# Editing a nanobody against an ABM domain

The target was an ABM domain-containing protein. The site on it combined two helices, neighbouring β-strands and adjoining loops, and the nanobody met it mainly through CDR2 and CDR3.

Target sequence: MSGHPARLDVRPPYYLVAFSSSRRPDLDGAAYARTAALMEQLVQRSPGYLGAESAAQGDKGITLSYWRDEASIREWKRNAEHLVAQQLGKEAWYAAYRTRVALVQREYGWEEEAAEAERDRRRE

Starting nanobody: QVQLQESGGGLVQAGGSLRLSCAASGRSISNYAMGWFRQAPGKEREFVATVSSIDGSIVYADFVKGRFTLSRDNAKNMVYLQMNSLKPEDTAVYYCGALKLGLGGSKPGPTLYWGQGTQVTVSS

Predicted structure:
Amino acid sequence: MSGHPARLDVRPPYYLVAFSSSRRPDLDGAAYARTAALMEQLVQRSPGYLGAESAAQGDKGITLSYWRDEASIREWKRNAEHLVAQQLGKEAWYAAYRTRVALVQREYGWEEEAAEAERDRRRE
Amino acid sequence: QVQLQESGGGLVQAGGSLRLSCAASGRSISNYAMGWFRQAPGKEREFVATVSSIDGSIVYADFVKGRFTLSRDNAKNMVYLQMNSLKPEDTAVYYCGALKLGLGGSKPGPTLYWGQGTQVTVSS
Repeated sequence: MSGHPARLDVRPPYYLVAFSSSRRPDLDGAAYARTAALMEQLVQRSPGYLGAESAAQGDKGITLSYWRDEASIREWKRNAEHLVAQQLGKEAWYAAYRTRVALVQREYGWEEEAAEAERDRRRE
Repeated sequence: QVQLQESGGGLVQAGGSLRLSCAASGRSISNYAMGWFRQAPGKEREFVATVSSIDGSIVYADFVKGRFTLSRDNAKNMVYLQMNSLKPEDTAVYYCGALKLGLGGSKPGPTLYWGQGTQVTVSS
């Protein structure tokens, strides 16, 4: 995909969950990947899930996920707790993380391709 | 920084019962998904049961099939596992776990705290 910031099909207001993390150097990559794949399948079916985007550099990662309401976030968390517990062995994957939940009231965006299309239309 | 201490293990004959207790300190368990796990000699630690921090829903491993009952007492900061109809294959060290889950869409974000374990031995 292009790597452009996520575009959602809904307008504000909606909820944002920001997850910032530092990974452990002894992370069990296979267990992490297996669990992440199962969580992706689950989240795609979760009512109220609007999408996500992430970026990582070194041991740091940021994931933003977008949700219709707080009830959807709570339901997802409940299902994720049981899934992760069933998948866990002895190891943790992160040295630290912080999760912030926010209500998005406004958004603004621009893309070079959209700006070019806008300019072309105005020449008509 | 939740600290967990298991108790209630011991030697019991097949068909017998035991009740395991997990005393938590340092933090309230109401904010964690609490669970029981077990590890038999030469095997990996395996999931037994969890209770969600969100709504108190409980999931059991398939091998439990009604023989074990997880319960939680938030006021006493205690978690229990009532084990009935015990079989020799239930012999293991049983661990209490507290799961704090940070979420970023499909990214798992567990922080796990474990107790020291309590030995359960079921003789034939």

Numbering runs sequentially along each chain, with no antibody scheme applied. All structures and binding effects described here were computed, not measured. Each design was built on the running best and compared with it.

## CDR2 and CDR3 across two helices

The first design was I54V + S106P. Binder Ile54 lay against target Arg74, Lys77 and Arg78, while binder Ser106 hydrogen-bonded to target Glu40. The predicted verdict was neutral for binding, so the starting nanobody stayed. Valine kept the same partners, and proline gave up the hydrogen bond but rested against target Glu40 and Ala52, perhaps an even exchange.

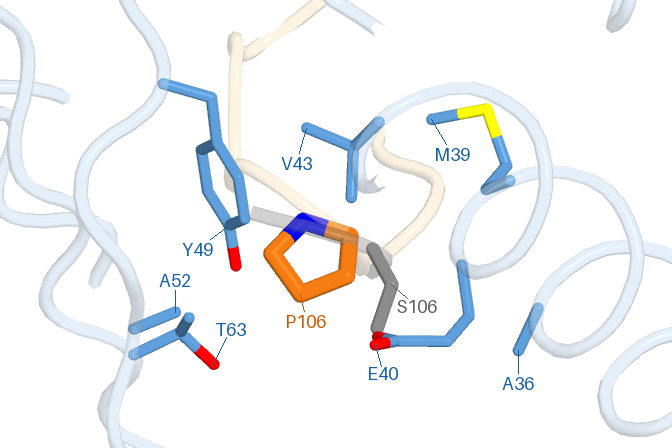
S106P near target Met39, Glu40 and Ala52, with the old side chain gray, the new one orange and target residues blue. Throughout, dashed lines are the polar contacts of just the one model drawn; some don't hold up in repeat predictions, and the text doesn't count them.

In I54V + P108I, the valine came with an edit to binder Pro108, which touched target Tyr32, Thr35, Ala36, Met39 and Trp93 and made a backbone hydrogen bond to Tyr94. Carrying these edits, the binder was predicted to attach more firmly, and it became the running best. Val54 again kept its partners. Ile108 retained only target Met39, but binder Gly105 gained a backbone bond to target Ser65. Removing the proline may have let CDR3 settle differently, though its own contacts did not explain the gain.

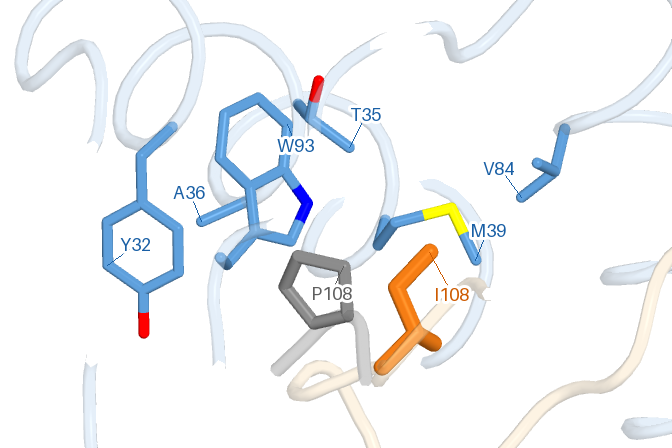
P108I with target Tyr32, Ala36, Met39 and Trp93.

Next came S53A + V54W. Binder Ser53 bonded to target Glu81 through both backbone and side chain, and binder Val54 sat against target Arg74, Lys77 and Arg78. The binder was expected to hold on far more loosely than the running best, and the edits were dropped. No reliable complex emerged. Losing the hydroxyl or crowding the helix with tryptophan could each have been responsible.

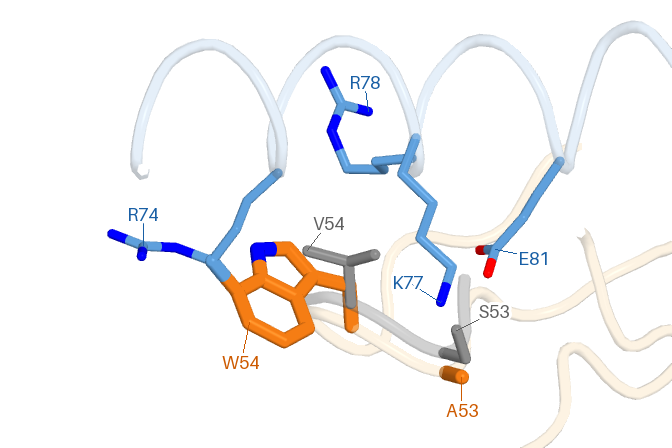
V54W and S53A with target Arg74, Lys77, Arg78 and Glu81.

S53P + G104Y replaced the same Glu81-binding serine along with binder Gly104, which only grazed target Val17, Phe19, Thr63 and Ser65. The pair was computed to be strongly destabilizing for binding and was discarded. The binder's placement was too uncertain to read contacts from. Proline has neither a hydroxyl nor a backbone NH to offer a carboxylate, and tyrosine may not have fitted against the strands.

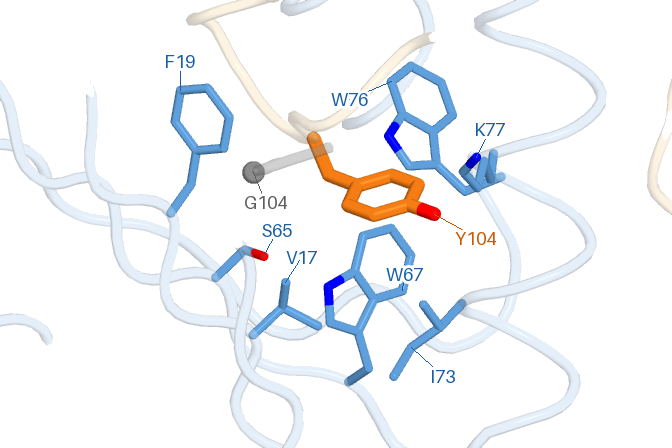
G104Y with target Val17, Phe19, Ser65 and Trp76.

## CDR3 between helix and sheet

G105F + I108Y changed binder Gly105, whose backbone bonded to target Ser65 and Trp76, and binder Ile108, which touched target Met39. With these edits, the binder was predicted to attach less firmly, so neither was kept. Phe105 reached target Glu40, Val43, Ala52 and Thr63, and Tyr108 added Val84. However, the glycine's bonds vanished, as did those from binder Leu103 to target Thr99 and binder Ser106 to target Glu40. The rings probably pushed the loop out of register.

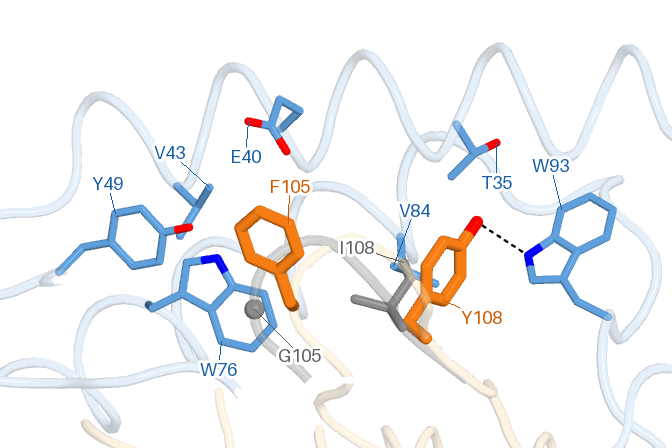
G105F and I108Y with target Glu40, Val43, Trp76 and Val84.

The following design was L103I + K107F. Binder Leu103 lay against target Trp76 and Lys77, with a backbone bond to Thr99, and binder Lys107 touched target Phe19 and Thr63. The modelled binder held on more tightly than the running best and took its place. Ile103 showed only the Lys77 contact, while Phe107 kept the lysine's partners and added target Tyr32 and Ala36. A ring plausibly suited this aromatic pocket better than a charge, although the edits were not tested apart.

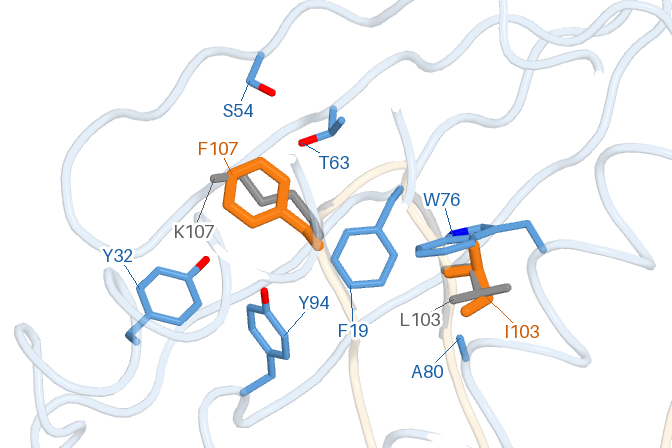
K107F and L103I with target Phe19, Tyr32, Thr63 and Trp76.

## Around target Glu81 and the base of CDR3

In T50M + L99I, binder Thr50 had been hydrogen-bonding to target His82 and touching Ala85, and binder Leu99 had covered target Glu81 and Val84. The prediction was neutral for binding, leaving the running best unchanged. Met50 lay along target Glu81, His82 and Ala85, and Ile99 shifted to Val84 and Ala85. The extra nonpolar contact may have offset the loss of bonds to His82 from the threonine and from binder Ser57's backbone.

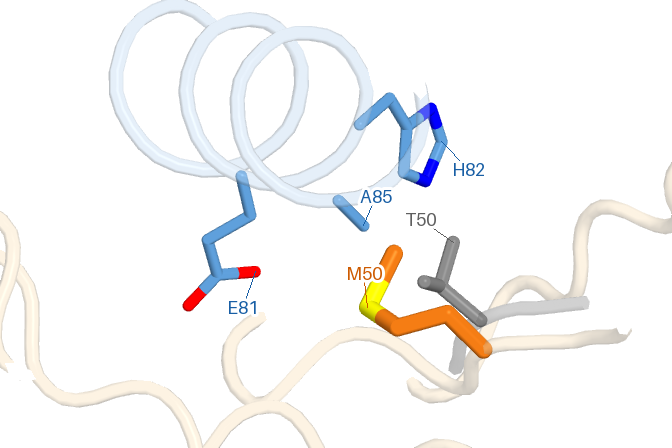
T50M with target Glu81, His82 and Ala85.

S53K + G102Q altered binder Ser53, still bonded to target Glu81, and binder Gly102, which skimmed target Phe19, Tyr97 and Thr99. Carrying them, the binder was expected to attach far less firmly, and they were set aside. The prediction gave no dependable arrangement of the chains. Lysine might seem a natural partner for glutamate, but it is probably too long to reproduce serine's close bonding. Glutamine could equally have crowded the sheet.

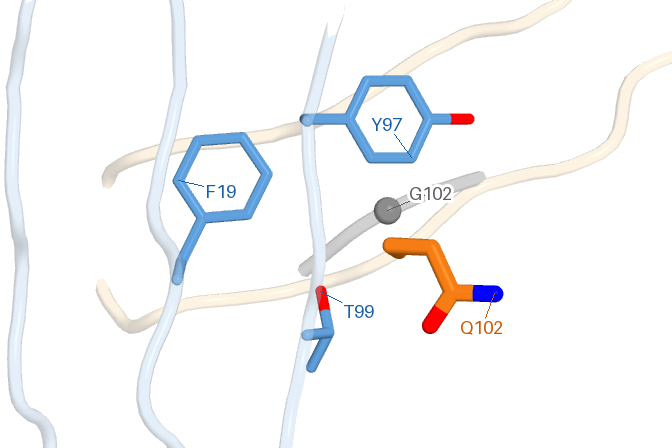
G102Q with target Phe19, Tyr97 and Thr99.

Then came K100E + S106A + P110F. Binder Lys100 hardly reached target Tyr97, binder Ser106 touched target Met39 and bonded to Glu40, and binder Pro110 rested on target Val84. Afterwards the binder was predicted to hold on more tightly, and all three edits were carried forward. Glu100 made a backbone bond to Tyr97, while binder Gly109 lost its own. Ala106 stayed against Met39 and Glu40 without a hydrogen bond, and Phe110 added target Ala92. Better nonpolar coverage may have helped, but no single edit could be credited.

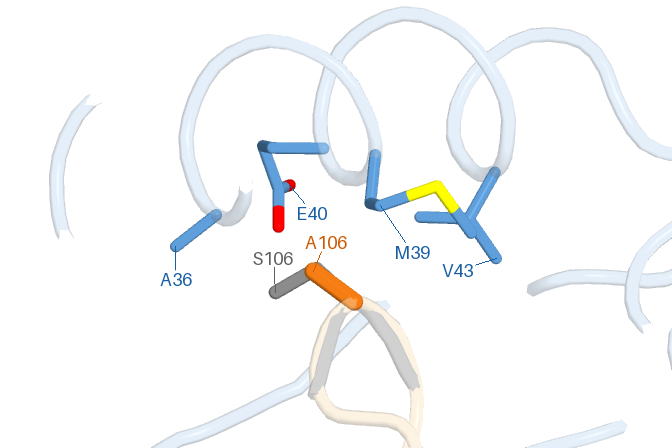
S106A with target Ala36, Met39, Glu40 and Val43.

V51T + I103T put hydroxyls at binder Val51, on the fringe of target His82, and binder Ile103, which now touched target Trp76 and Lys77 and had a backbone bond to Thr99. The computed effect on binding was neutral, and the edits were not adopted. Thr51 remained peripheral. Thr103 kept only Trp76, and binder Gly105 lost its bond to target Ser65. The contacts did not show why these losses cost so little.

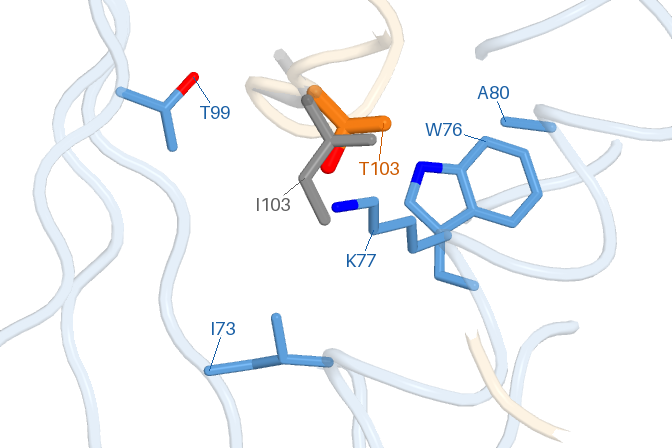
I103T with target Ile73, Trp76, Lys77 and Thr99.

## The CDR3 turn and the target strands

S57H + G105W replaced binder Ser57, hydrogen-bonded to target His82, and binder Gly105, whose backbone bonded to target Ser65 and Trp76. With this pair, the binder was predicted to attach much less firmly, and the running best stood. His57 preserved the His82 bonds and added target Arg78. Trp105 spread over target Glu40, Val43, Ala52 and Thr63 and bonded to Tyr49, but lost the glycine's backbone bonds. As with phenylalanine, added surface apparently could not compensate for a disturbed turn.

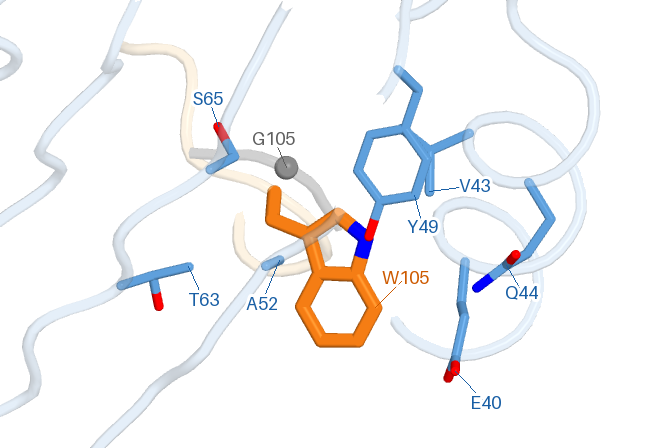
G105W with target Glu40, Val43, Tyr49 and Ser65.

V51S + G109R changed two lightly engaged residues, binder Val51 near target His82 and binder Gly109 near target Phe19, Tyr94 and Tyr97. The binder was computed to hold on far more loosely than the running best, so both edits were dropped. Ser51 stayed marginal. Arg109 lay against Phe19 and Tyr94 and bonded to target Ser21 and Tyr32, yet binder Ile103 and Thr111 lost their bonds to target Thr99 and Tyr97. Wedging a large charged group among aromatics may have lifted CDR3 from the strand.

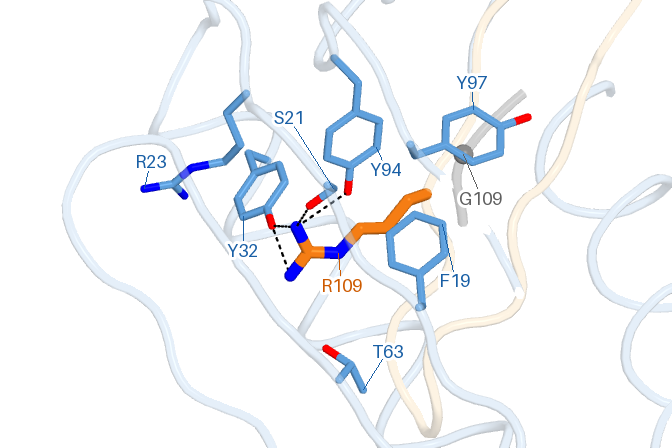
G109R with target Phe19, Ser21, Tyr32 and Tyr94.

## The CDR2 helix contact and the flanks of CDR3

In S52T + L112I, binder Ser52 had been bonded to target Glu81, and binder Leu112 had leaned on target Leu88. The predicted verdict was neutral for binding, and neither edit was retained. Thr52 kept the bond and reached target Arg78, while Ile112 drew back from Leu88. Preserving the hydroxyl probably preserved what mattered.

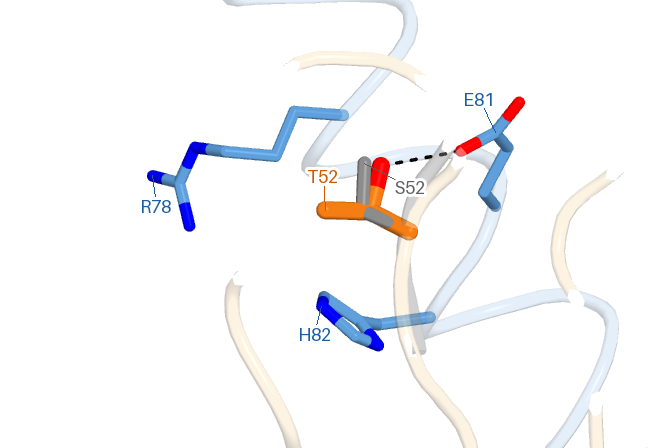
S52T with target Arg78, Glu81 and His82.

V54H + V59T edited binder Val54, against target Arg74, Lys77 and Arg78, and binder Val59, against target His82. Carrying both, the binder was expected to attach less firmly, and the design was passed over. Thr59 added a hydrogen bond to His82, but His54 touched only Arg74. A compact aliphatic group probably fitted the hydrocarbon stems of these basic residues better than a polar ring.

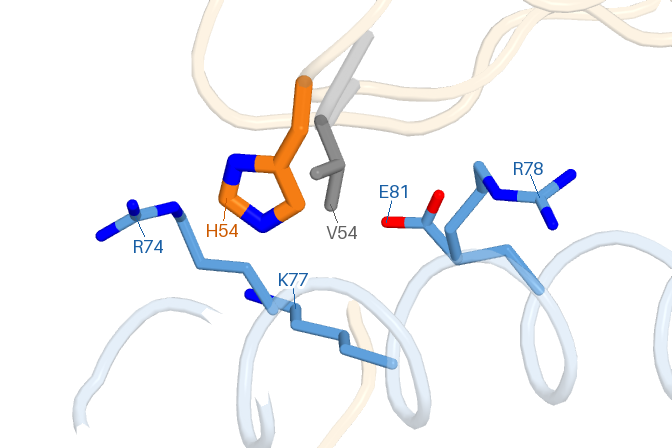
V54H with target Arg74, Lys77 and Arg78.

V59T + T111H paired the same edit beside target His82 with one at binder Thr111, whose backbone and side chain bonded to target Tyr97. The binder was predicted to hold on more tightly and became the running best. Thr59 again bonded to His82, offering a hydroxyl within a valine-like shape. His111 scarcely met Tyr97, but binder Ile103 gained target Ile73 and binder Ile108 gained target Ala80. The benefit could have come from the new bond, a reseated CDR3 or both. It also suggested that His54 had been the earlier liability.

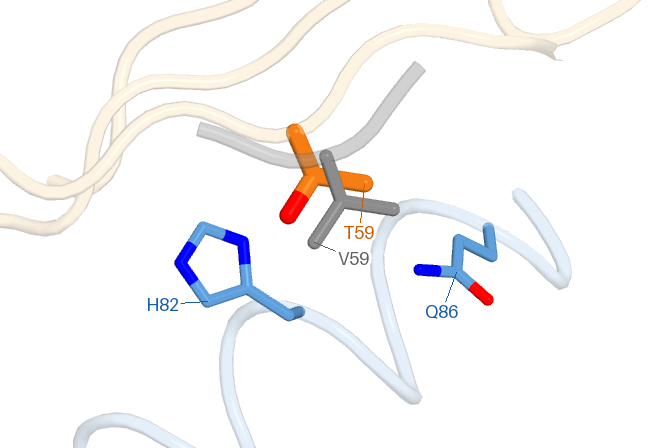
V59T with target His82 and Gln86.

L101K + G105N replaced binder Leu101, which covered target Ala80, Glu81 and Val84, and binder Gly105, with its backbone bonds to target Ser65 and Trp76. The edits were computed to be strongly destabilizing for binding and were not kept. Lys101 left that patch, touching target Lys77 and making a backbone bond to Tyr97. Asn105 lost the Ser65 bond, and binder Ile103, Phe107 and Ile108 each lost aromatic partners. Like charges close together and a disturbed turn were both plausible causes.

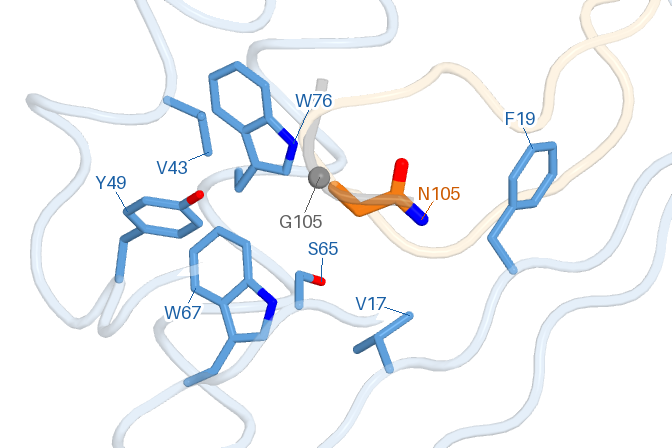
G105N with target Val43, Tyr49, Ser65 and Trp76.

## The whole interface

The overall best carried I54V + V59T + K100E + L103I + S106A + K107F + P108I + P110F + T111H. It was predicted to bind far better than the starting nanobody, with a confidently modelled interface.

Final nanobody: QVQLQESGGGLVQAGGSLRLSCAASGRSISNYAMGWFRQAPGKEREFVATVSSVDGSITYADFVKGRFTLSRDNAKNMVYLQMNSLKPEDTAVYYCGALELGIGGAFIGFHLYWGQGTQVTVSS

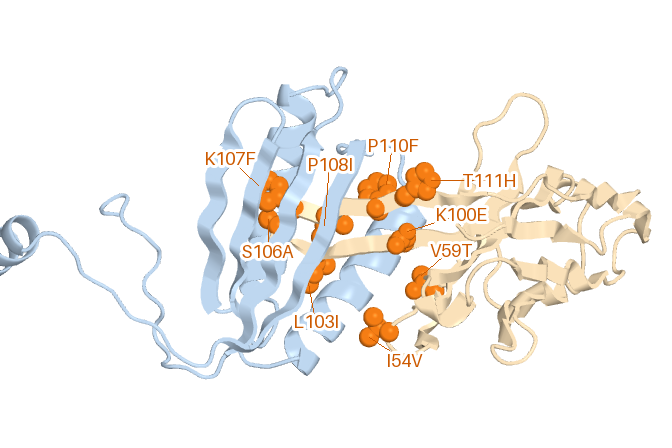
The final complex, with the target pale blue, the binder pale orange and side chains differing from the start as orange spheres.

On CDR2, the predictions favored small hydroxyl residues: serine or threonine at binder position 52 and serine at 53 for target Glu81, and Ser57 and Thr59 for target His82. A modest aliphatic side chain suited position 54, beside the binder's Asp55 salt bridge to target Arg78. Framework Phe37 and Phe47 covered target Ala85 throughout.

On CDR3, they favored aliphatic residues at 99 and 101 against target Val84, Ile103 against target Trp76, Ile108 against target Met39, Phe107 among target Phe19 and Tyr32, and Phe110 by target Val84 and Ala92. Backbone bonds to target Ser65, Trp76, Tyr97 and Thr99 appeared to anchor the loop.

The predictions argued against replacing binder Ser53, putting rings at 54, adding charge at 101, or giving side chains to Gly102, Gly104, Gly105 and Gly109, though each such edit came with a partner. Extra contacts seemed to be a poor trade when they displaced the CDR3 backbone.